# Tuning a minibinder against Vagococcus shikimate kinase

Target, shikimate kinase from Vagococcus: MSIILIGFMAVGKSTIGQELAKMLQRPFIDLDEWIEKQETQSISTLFDEKGEAYFRQCEYQALKHWQDKPVVIATGGGIVTHKASRTLLKKHQNVIGLELEEAYLMKRLNNKDVQATRPLLKQQTPVDILSLYRHRLAYYYEVTDNWFIYSNESPQILAEQIILFLKDKTFV

Starting minibinder: QSPKRSVSAERRIEALKYLLEQEYGEENPELIKEFDRIAKEYKGKPYAEILKKLLSNPQIKKFYDKLMEQ

In silico complex, binder last:
């Protein structure tokens, strides 16, 4: 069974996920990178040429492919906006939500490299992005109860806390 | 160092209220007040129980169903 990380952009799903996978000696899967390989196109090009609905379906299919394998999965920030993907996530036992305190999120979103690489950010301000985040919060909270809300803790500390949480759960 | 390991019922309710305010805050402020009244009345209860009471209002239920159908 996989461990699936959800959360908004820039919360560190990939960085924390890589550390978690290393500690657990499991493969790490970045779902966006997997989709780009399968489609032989960037996310930005997929949005521009095939549209957001097509990309959300790609996310759903990628999630179905990986969810039952012994891997750590980092998902895209918008995966929760698609009903079919939410249905899969709600059934999965090891979905972990990552949430960054708003001040630290804003600091990361002001990083120009993040702004340059995301299709939804090309013409948006940090204020617009925060509004997107707030619009998605209800969806994030619908798919899992297992949240790690943090500020400046290191990826190693968060990965350790996630492992301790998963060990305390009874796995059948 | 100590990340919070769960989202409170209050935090989940506030996320839902934000969306209700975006859709109805200007056109139907009385619906927002009714939402707040229920949330305050059931403060401290599990999220599922508070949500059930909120959804007994037909307009809040219609909003919620539309939101989740996406």

The binder's N-terminus lay along the target's Trp147–Ile149 strand, its first helix crossed the surface around Tyr141, and its fourth helix and tail reached Lys83, Arg86, Tyr139 and Glu142. Below, residues numbered up to 70 are the binder's, and higher numbers are the target's.

All structures and binding outcomes here were computed, not measured. Each mutant was built on and compared with the best so far, called the working design.

## 1. Ala15Tyr and Glu69Tyr

Ala15Tyr with Glu69Tyr made the modelled interaction far weaker. Ala15 had nestled against Leu137, Ala138 and Tyr141, while Glu69 had formed a salt bridge with Lys83. Crowding at position 15 was plausible, but the mutant could not be placed reliably.

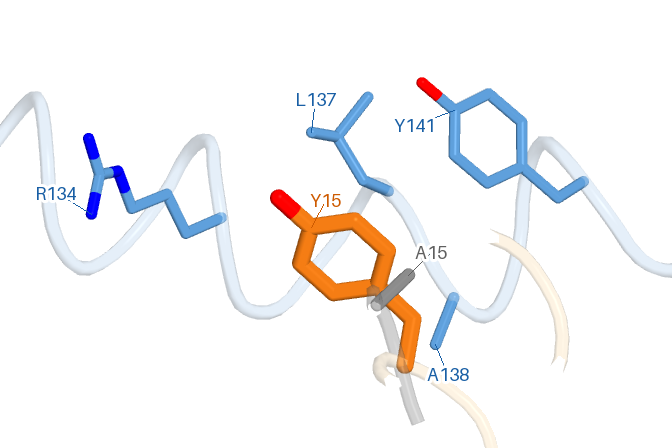
Ala15Tyr, with the old side chain gray, the new one orange, and target Arg134, Leu137, Ala138 and Tyr141 blue. Here and below, any dashes link polar atoms that lie close in one sampled model; the text follows the consensus of the predictions, so the two can differ.

## 2. Ser8Leu and Glu69Ser

Predicted affinity rose with Ser8Leu and Glu69Ser. In the first helix, Ser8 had lacked a stable partner, whereas leucine rested against Asp145 and Trp147. Ser69 only grazed Lys83, and the binder shifted, with Arg12 gaining a salt bridge to Glu142. New hydrophobic packing may have outweighed the lost Lys83 charge pair. Both replacements were kept.

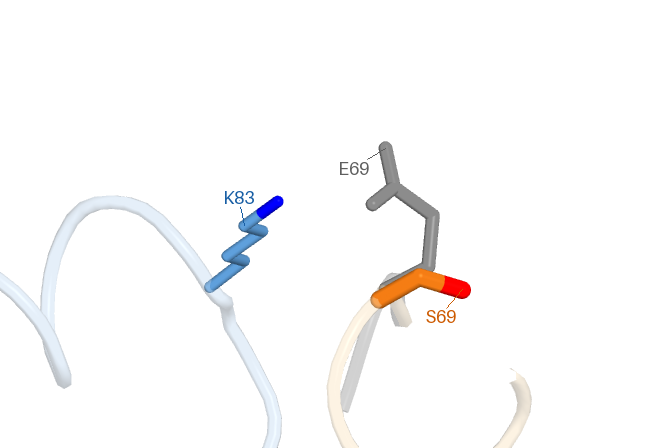
Glu69Ser beside target Lys83.

## 3. Leu8Ile and Leu19Val

Leu8Ile plus Leu19Val left predicted binding about the same. Ile8 retained Trp147 but not Asp145, and Val19 still reached His135. Both first-helix positions seemed to tolerate another aliphatic shape, but neither replacement was kept.

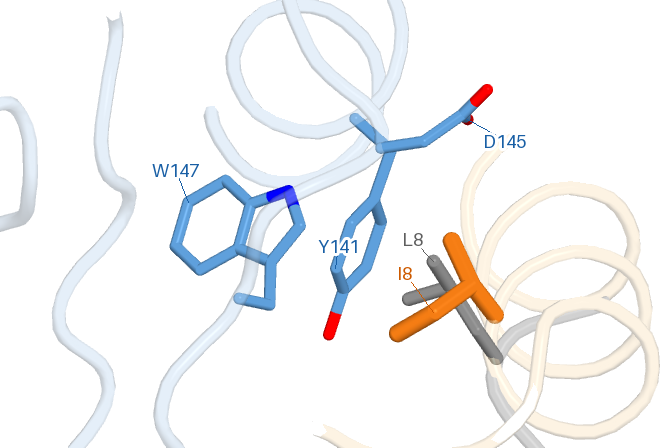
Leu8Ile near target Tyr141, Asp145 and Trp147.

## 4. Arg12Asn and Tyr18Trp

The Arg12Asn, Tyr18Trp mutant underperformed badly in silico, with no dependable placement. Arg12 had lain against Tyr141 and paired with Glu142 and Asp145, which short, neutral asparagine would struggle to imitate. Enlarging Tyr18 against Arg134 and His135 could also have hurt.

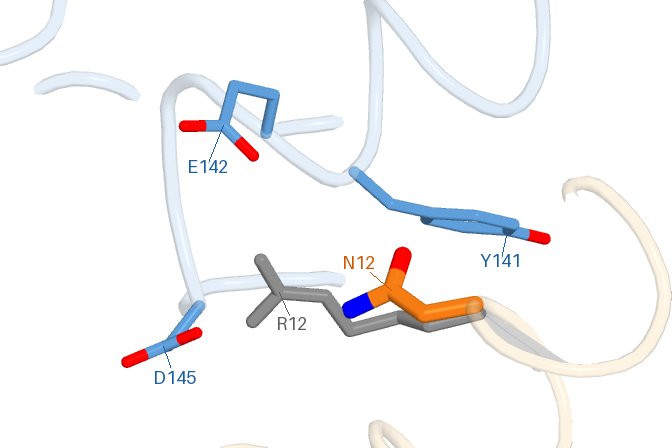
Arg12Asn overlaid on the earlier pose, with target Tyr141, Glu142 and Asp145.

## 5. Leu8Met and Arg12Lys

With Leu8Met and Arg12Lys, predicted affinity held steady, so the working design stood. Met8 contacted Tyr141 and Trp147, while Lys12 preserved the Tyr141 contact and Asp145 salt bridge. The bridge to Glu142 disappeared, suggesting it was dispensable.

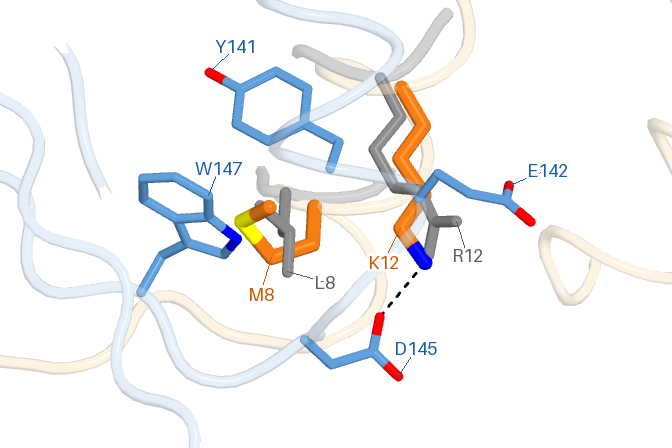
Arg12Lys and Leu8Met with target Tyr141, Glu142, Asp145 and Trp147.

## 6. Pro3Tyr and Arg11Tyr

Pro3Tyr and Arg11Tyr were predicted to diminish binding sharply. Pro3, in the N-terminal loop, had touched Trp147 and Ile149, and Arg11, in the first helix, had paired with Glu99 and Glu101. Lost charge or added ring bulk might have been responsible, but no trustworthy complex emerged.

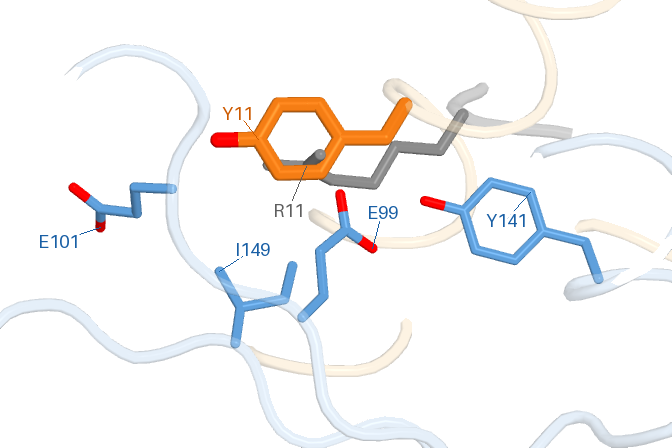
Arg11Tyr among target Glu99, Glu101, Tyr141 and Ile149.

## 7. Arg11Met and Tyr18Asp

Predicted affinity fell steeply with Arg11Met and Tyr18Asp, and the binder's position became uncertain. Methionine removed the charge facing Glu99 and Glu101, while aspartate removed the ring lying against Arg134 and His135. Either loss could have mattered.

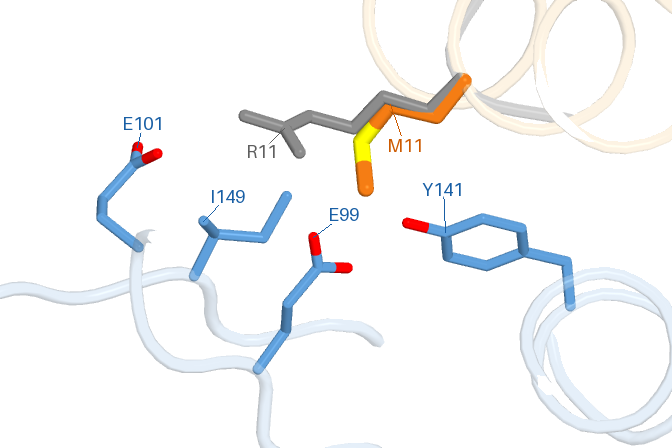
Arg11Met overlaid on the earlier pose, with target Glu99, Glu101, Tyr141 and Ile149.

## 8. Ser2Lys and Tyr64Lys

Ser2Lys with Tyr64Lys performed comparably in silico and was set aside. Lys2 traded a hydrogen bond to the Trp147 backbone for contact with Phe148 and Phe165. In the fourth helix, Lys64 formed a salt bridge with Glu142, which tyrosine had only brushed. Arg12 lost its own bridge there, so gains and losses may have cancelled.

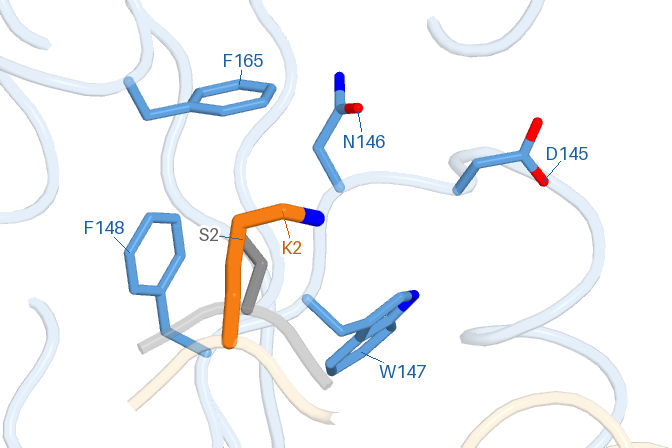
Ser2Lys near target Trp147, Phe148 and Phe165.

## 9. Pro3Tyr and Arg11Lys

Combining Pro3Tyr with Arg11Lys made the modelled interaction stronger, and both joined the working design. Tyr3 kept proline's contacts and added a hydrogen bond to Glu99 and a backbone hydrogen bond with Trp147. Unlike proline, tyrosine has a backbone NH, which suits pairing with a strand. Lys11 stayed against Tyr141 without arginine's salt bridges.

This mutant differed from mutant 6 only at position 11, so alongside Tyr3, the predictions strongly preferred lysine to tyrosine there.

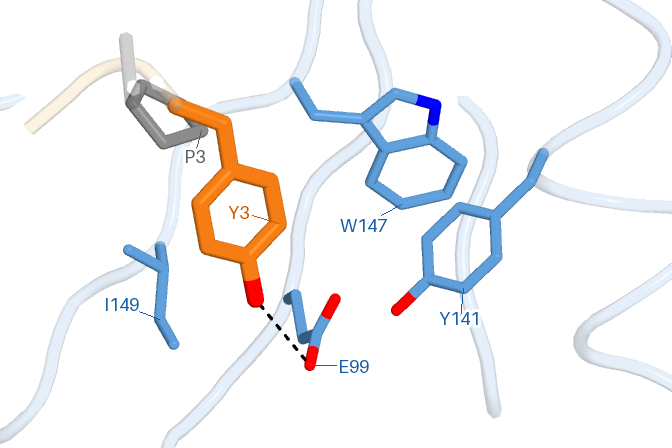
Pro3Tyr with target Glu99, Tyr141, Trp147 and Ile149.

## 10. Leu8Val and Leu67Met

The Leu8Val, Leu67Met mutant was expected to be a weaker binder. Leu8 had spanned Tyr141, Asp145 and Trp147, but valine reached only Trp147, and Tyr3 lost Glu99. In the fourth helix, Met67 reproduced leucine's contacts with Tyr139, making the shorter side chain at position 8 a plausible but unproven cause.

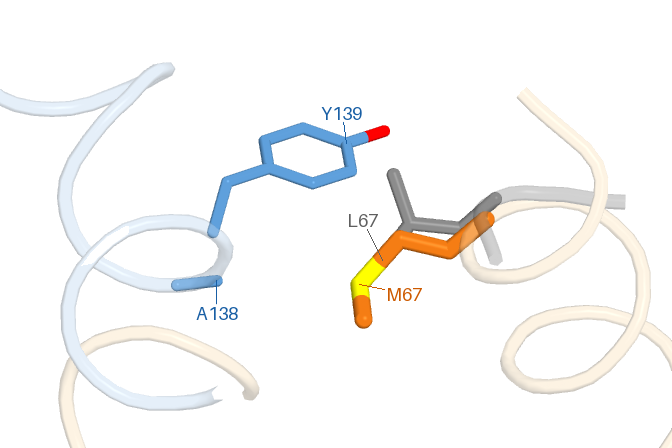
Leu67Met beside target Ala138 and Tyr139.

## 11. Ser2Arg and Lys4Ser

Ser2Arg and Lys4Ser were predicted to boost binding, and both were carried forward. Ser2 had touched Phe148, and arginine reached Phe165 as well, perhaps because its long chain and flat, charged tip suit aromatic surfaces. Position 4 had no lasting target contact before or after, though an indirect contribution remained possible.

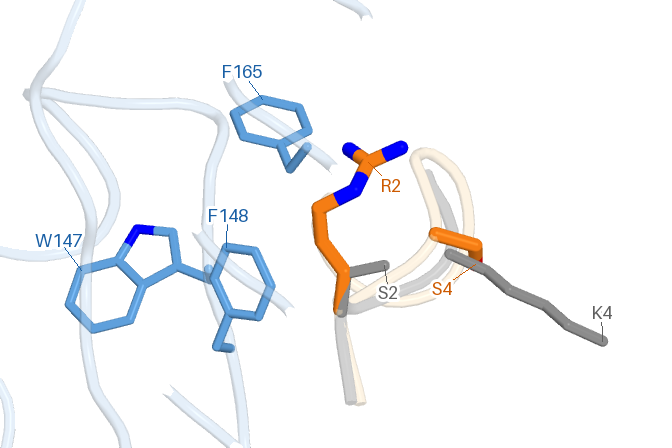
Ser2Arg and Lys4Ser near target Trp147, Phe148 and Phe165.

## 12. Tyr3Val and Ala15Tyr

With Tyr3Val and Ala15Tyr, the modelled interaction got much weaker. Val3 held the strand but lost Glu99, Tyr15 lost alanine's contact with Ala138, and Gln70 lost its backbone bond with Lys83. Both mutants containing Ala15Tyr had fared very poorly, suggesting limited room there, although neither isolated it.

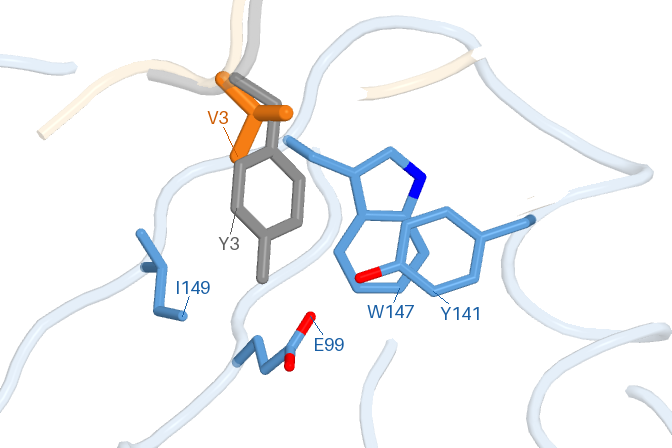
Tyr3Val with target Glu99, Tyr141, Trp147 and Ile149.

## 13. Tyr3Pro and Leu8Ser

The reversions Tyr3Pro and Leu8Ser sent predicted affinity far lower. Pro3 gave up the hydrogen bonds with Glu99 and Trp147, and Ser8 found no consistent partner. The binder shifted, pulling Arg2 off both phenylalanines. Tyr3 and Leu8 together appeared to anchor this end.

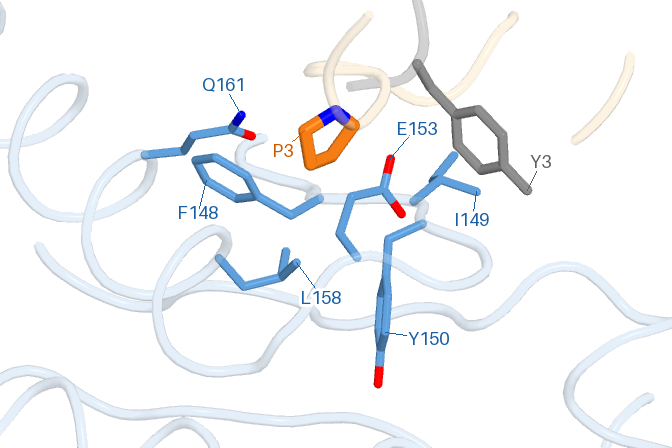
Tyr3Pro, with the old binder overlaid on the new pose, near target Phe148, Tyr150, Leu158 and Gln161.

## 14. Tyr18Glu and Gln70Trp

Tyr18Glu plus Gln70Trp underperformed by a wide margin in silico. Glu18 touched Arg134 but lost His135. At the C-terminus, Trp70 retained the backbone-mediated bonds to Lys83 and Arg86 but lost glutamine's hydrogen bond to Tyr139. Both ring packing and polar bonding may have suffered.

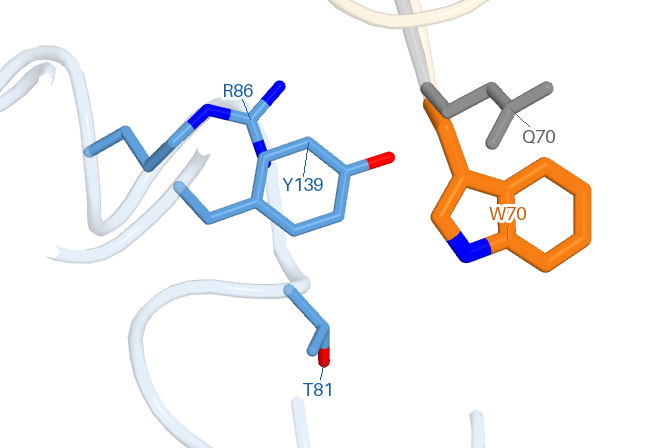
Gln70Trp near target Thr81, Arg86 and Tyr139.

## 15. Lys11Glu and Arg12Gln

A far weaker binder was expected from Lys11Glu with Arg12Gln. Both original residues had leaned on Tyr141, and Arg12 had also bonded to Asp145 and the Tyr141 and Thr144 backbones. No reliable arrangement was found, but stripping positive charge and adding an acid probably suited this acidic patch poorly.

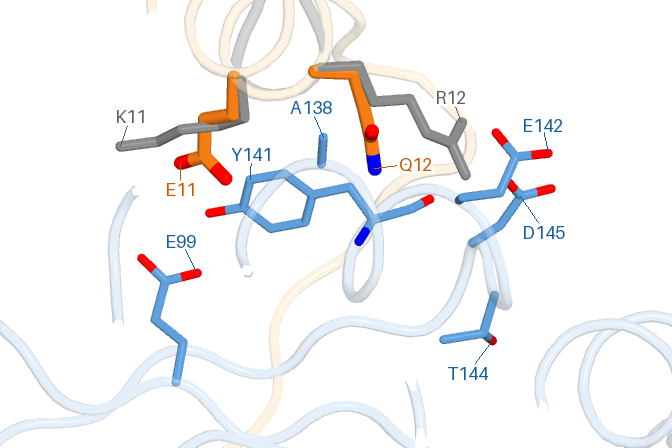
Arg12Gln and Lys11Glu overlaid on the earlier pose, with target Glu99, Tyr141, Glu142, Thr144 and Asp145.

## 16. Tyr64Met and Met68Val

Predicted affinity fell with Tyr64Met and Met68Val. Position 64 lost only a faint contact with Glu142. Met68 had rested on Glu142 and bonded to Arg86 through its backbone, whereas valine merely skimmed Lys83 and Arg86. Valine's shorter reach and lower helix propensity may have loosened this end.

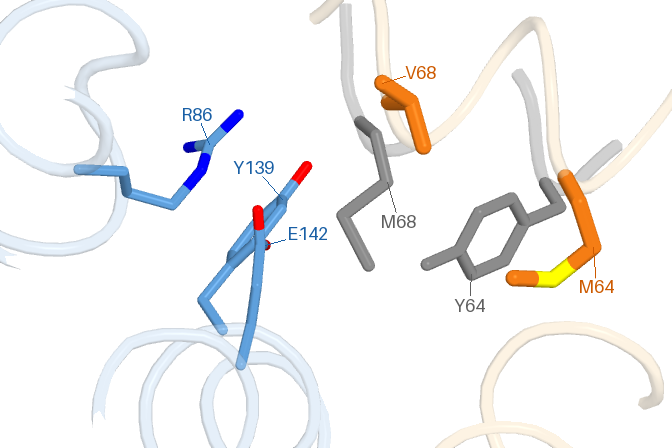
Met68Val and Tyr64Met with target Arg86, Tyr139 and Glu142.

## 17. Tyr3Glu and Leu67Phe

Tyr3Glu and Leu67Phe weakened the modelled interaction. Glu3 kept the backbone bond with Trp147 but no longer packed against it, and lost Glu99, possibly through charge repulsion. Phe67 spread across Ala138, Tyr139 and Glu142 but gave up leucine's backbone hydrogen bond to Tyr139.

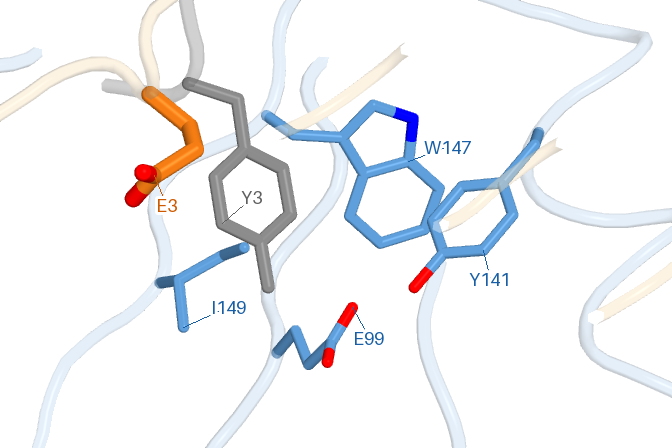
Tyr3Glu with target Glu99, Tyr141, Trp147 and Ile149.

## The resulting design and what the target favored

Mutant 11 was the best overall, far outperforming the start in silico. It carried Ser2Arg, Pro3Tyr, Lys4Ser, Ser8Leu, Arg11Lys and Glu69Ser.

Final sequence: QRYSRSVLAEKRIEALKYLLEQEYGEENPELIKEFDRIAKEYKGKPYAEILKKLLSNPQIKKFYDKLMSQ

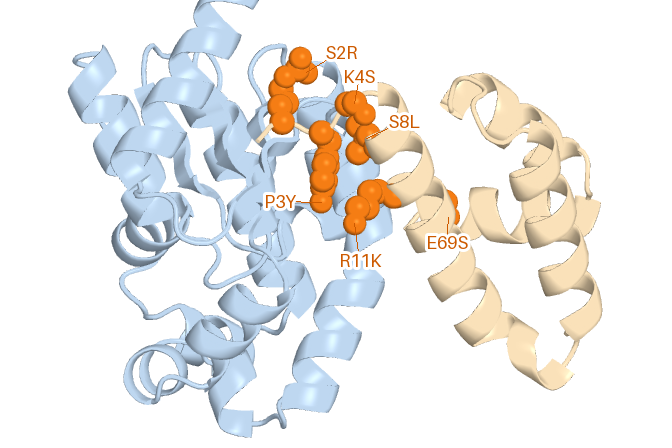
The final complex, with the target pale blue, the binder pale orange, and side chains differing from the start as orange spheres.

Because replacements came in pairs, most single-position preferences were inferences. Along the target strand, the predictions favored backbone pairing, arginine at binder position 2 against Phe148 and Phe165, and tyrosine at 3 reaching Glu99. In the first helix, they favored a leucine-sized hydrophobe at 8 against Trp147, positive residues at 11 and 12 near Tyr141 and its acidic neighbors, alanine at 15, tyrosine at 18 and an aliphatic residue at 19. At the C-terminus, Leu67, Met68 and Gln70 held the surface around Arg86 and Tyr139.

The predictions argued against bulk at 15, short side chains at 8 or 68, acids at 3, 11 or 18, and losing the positive charge at 11 or 12.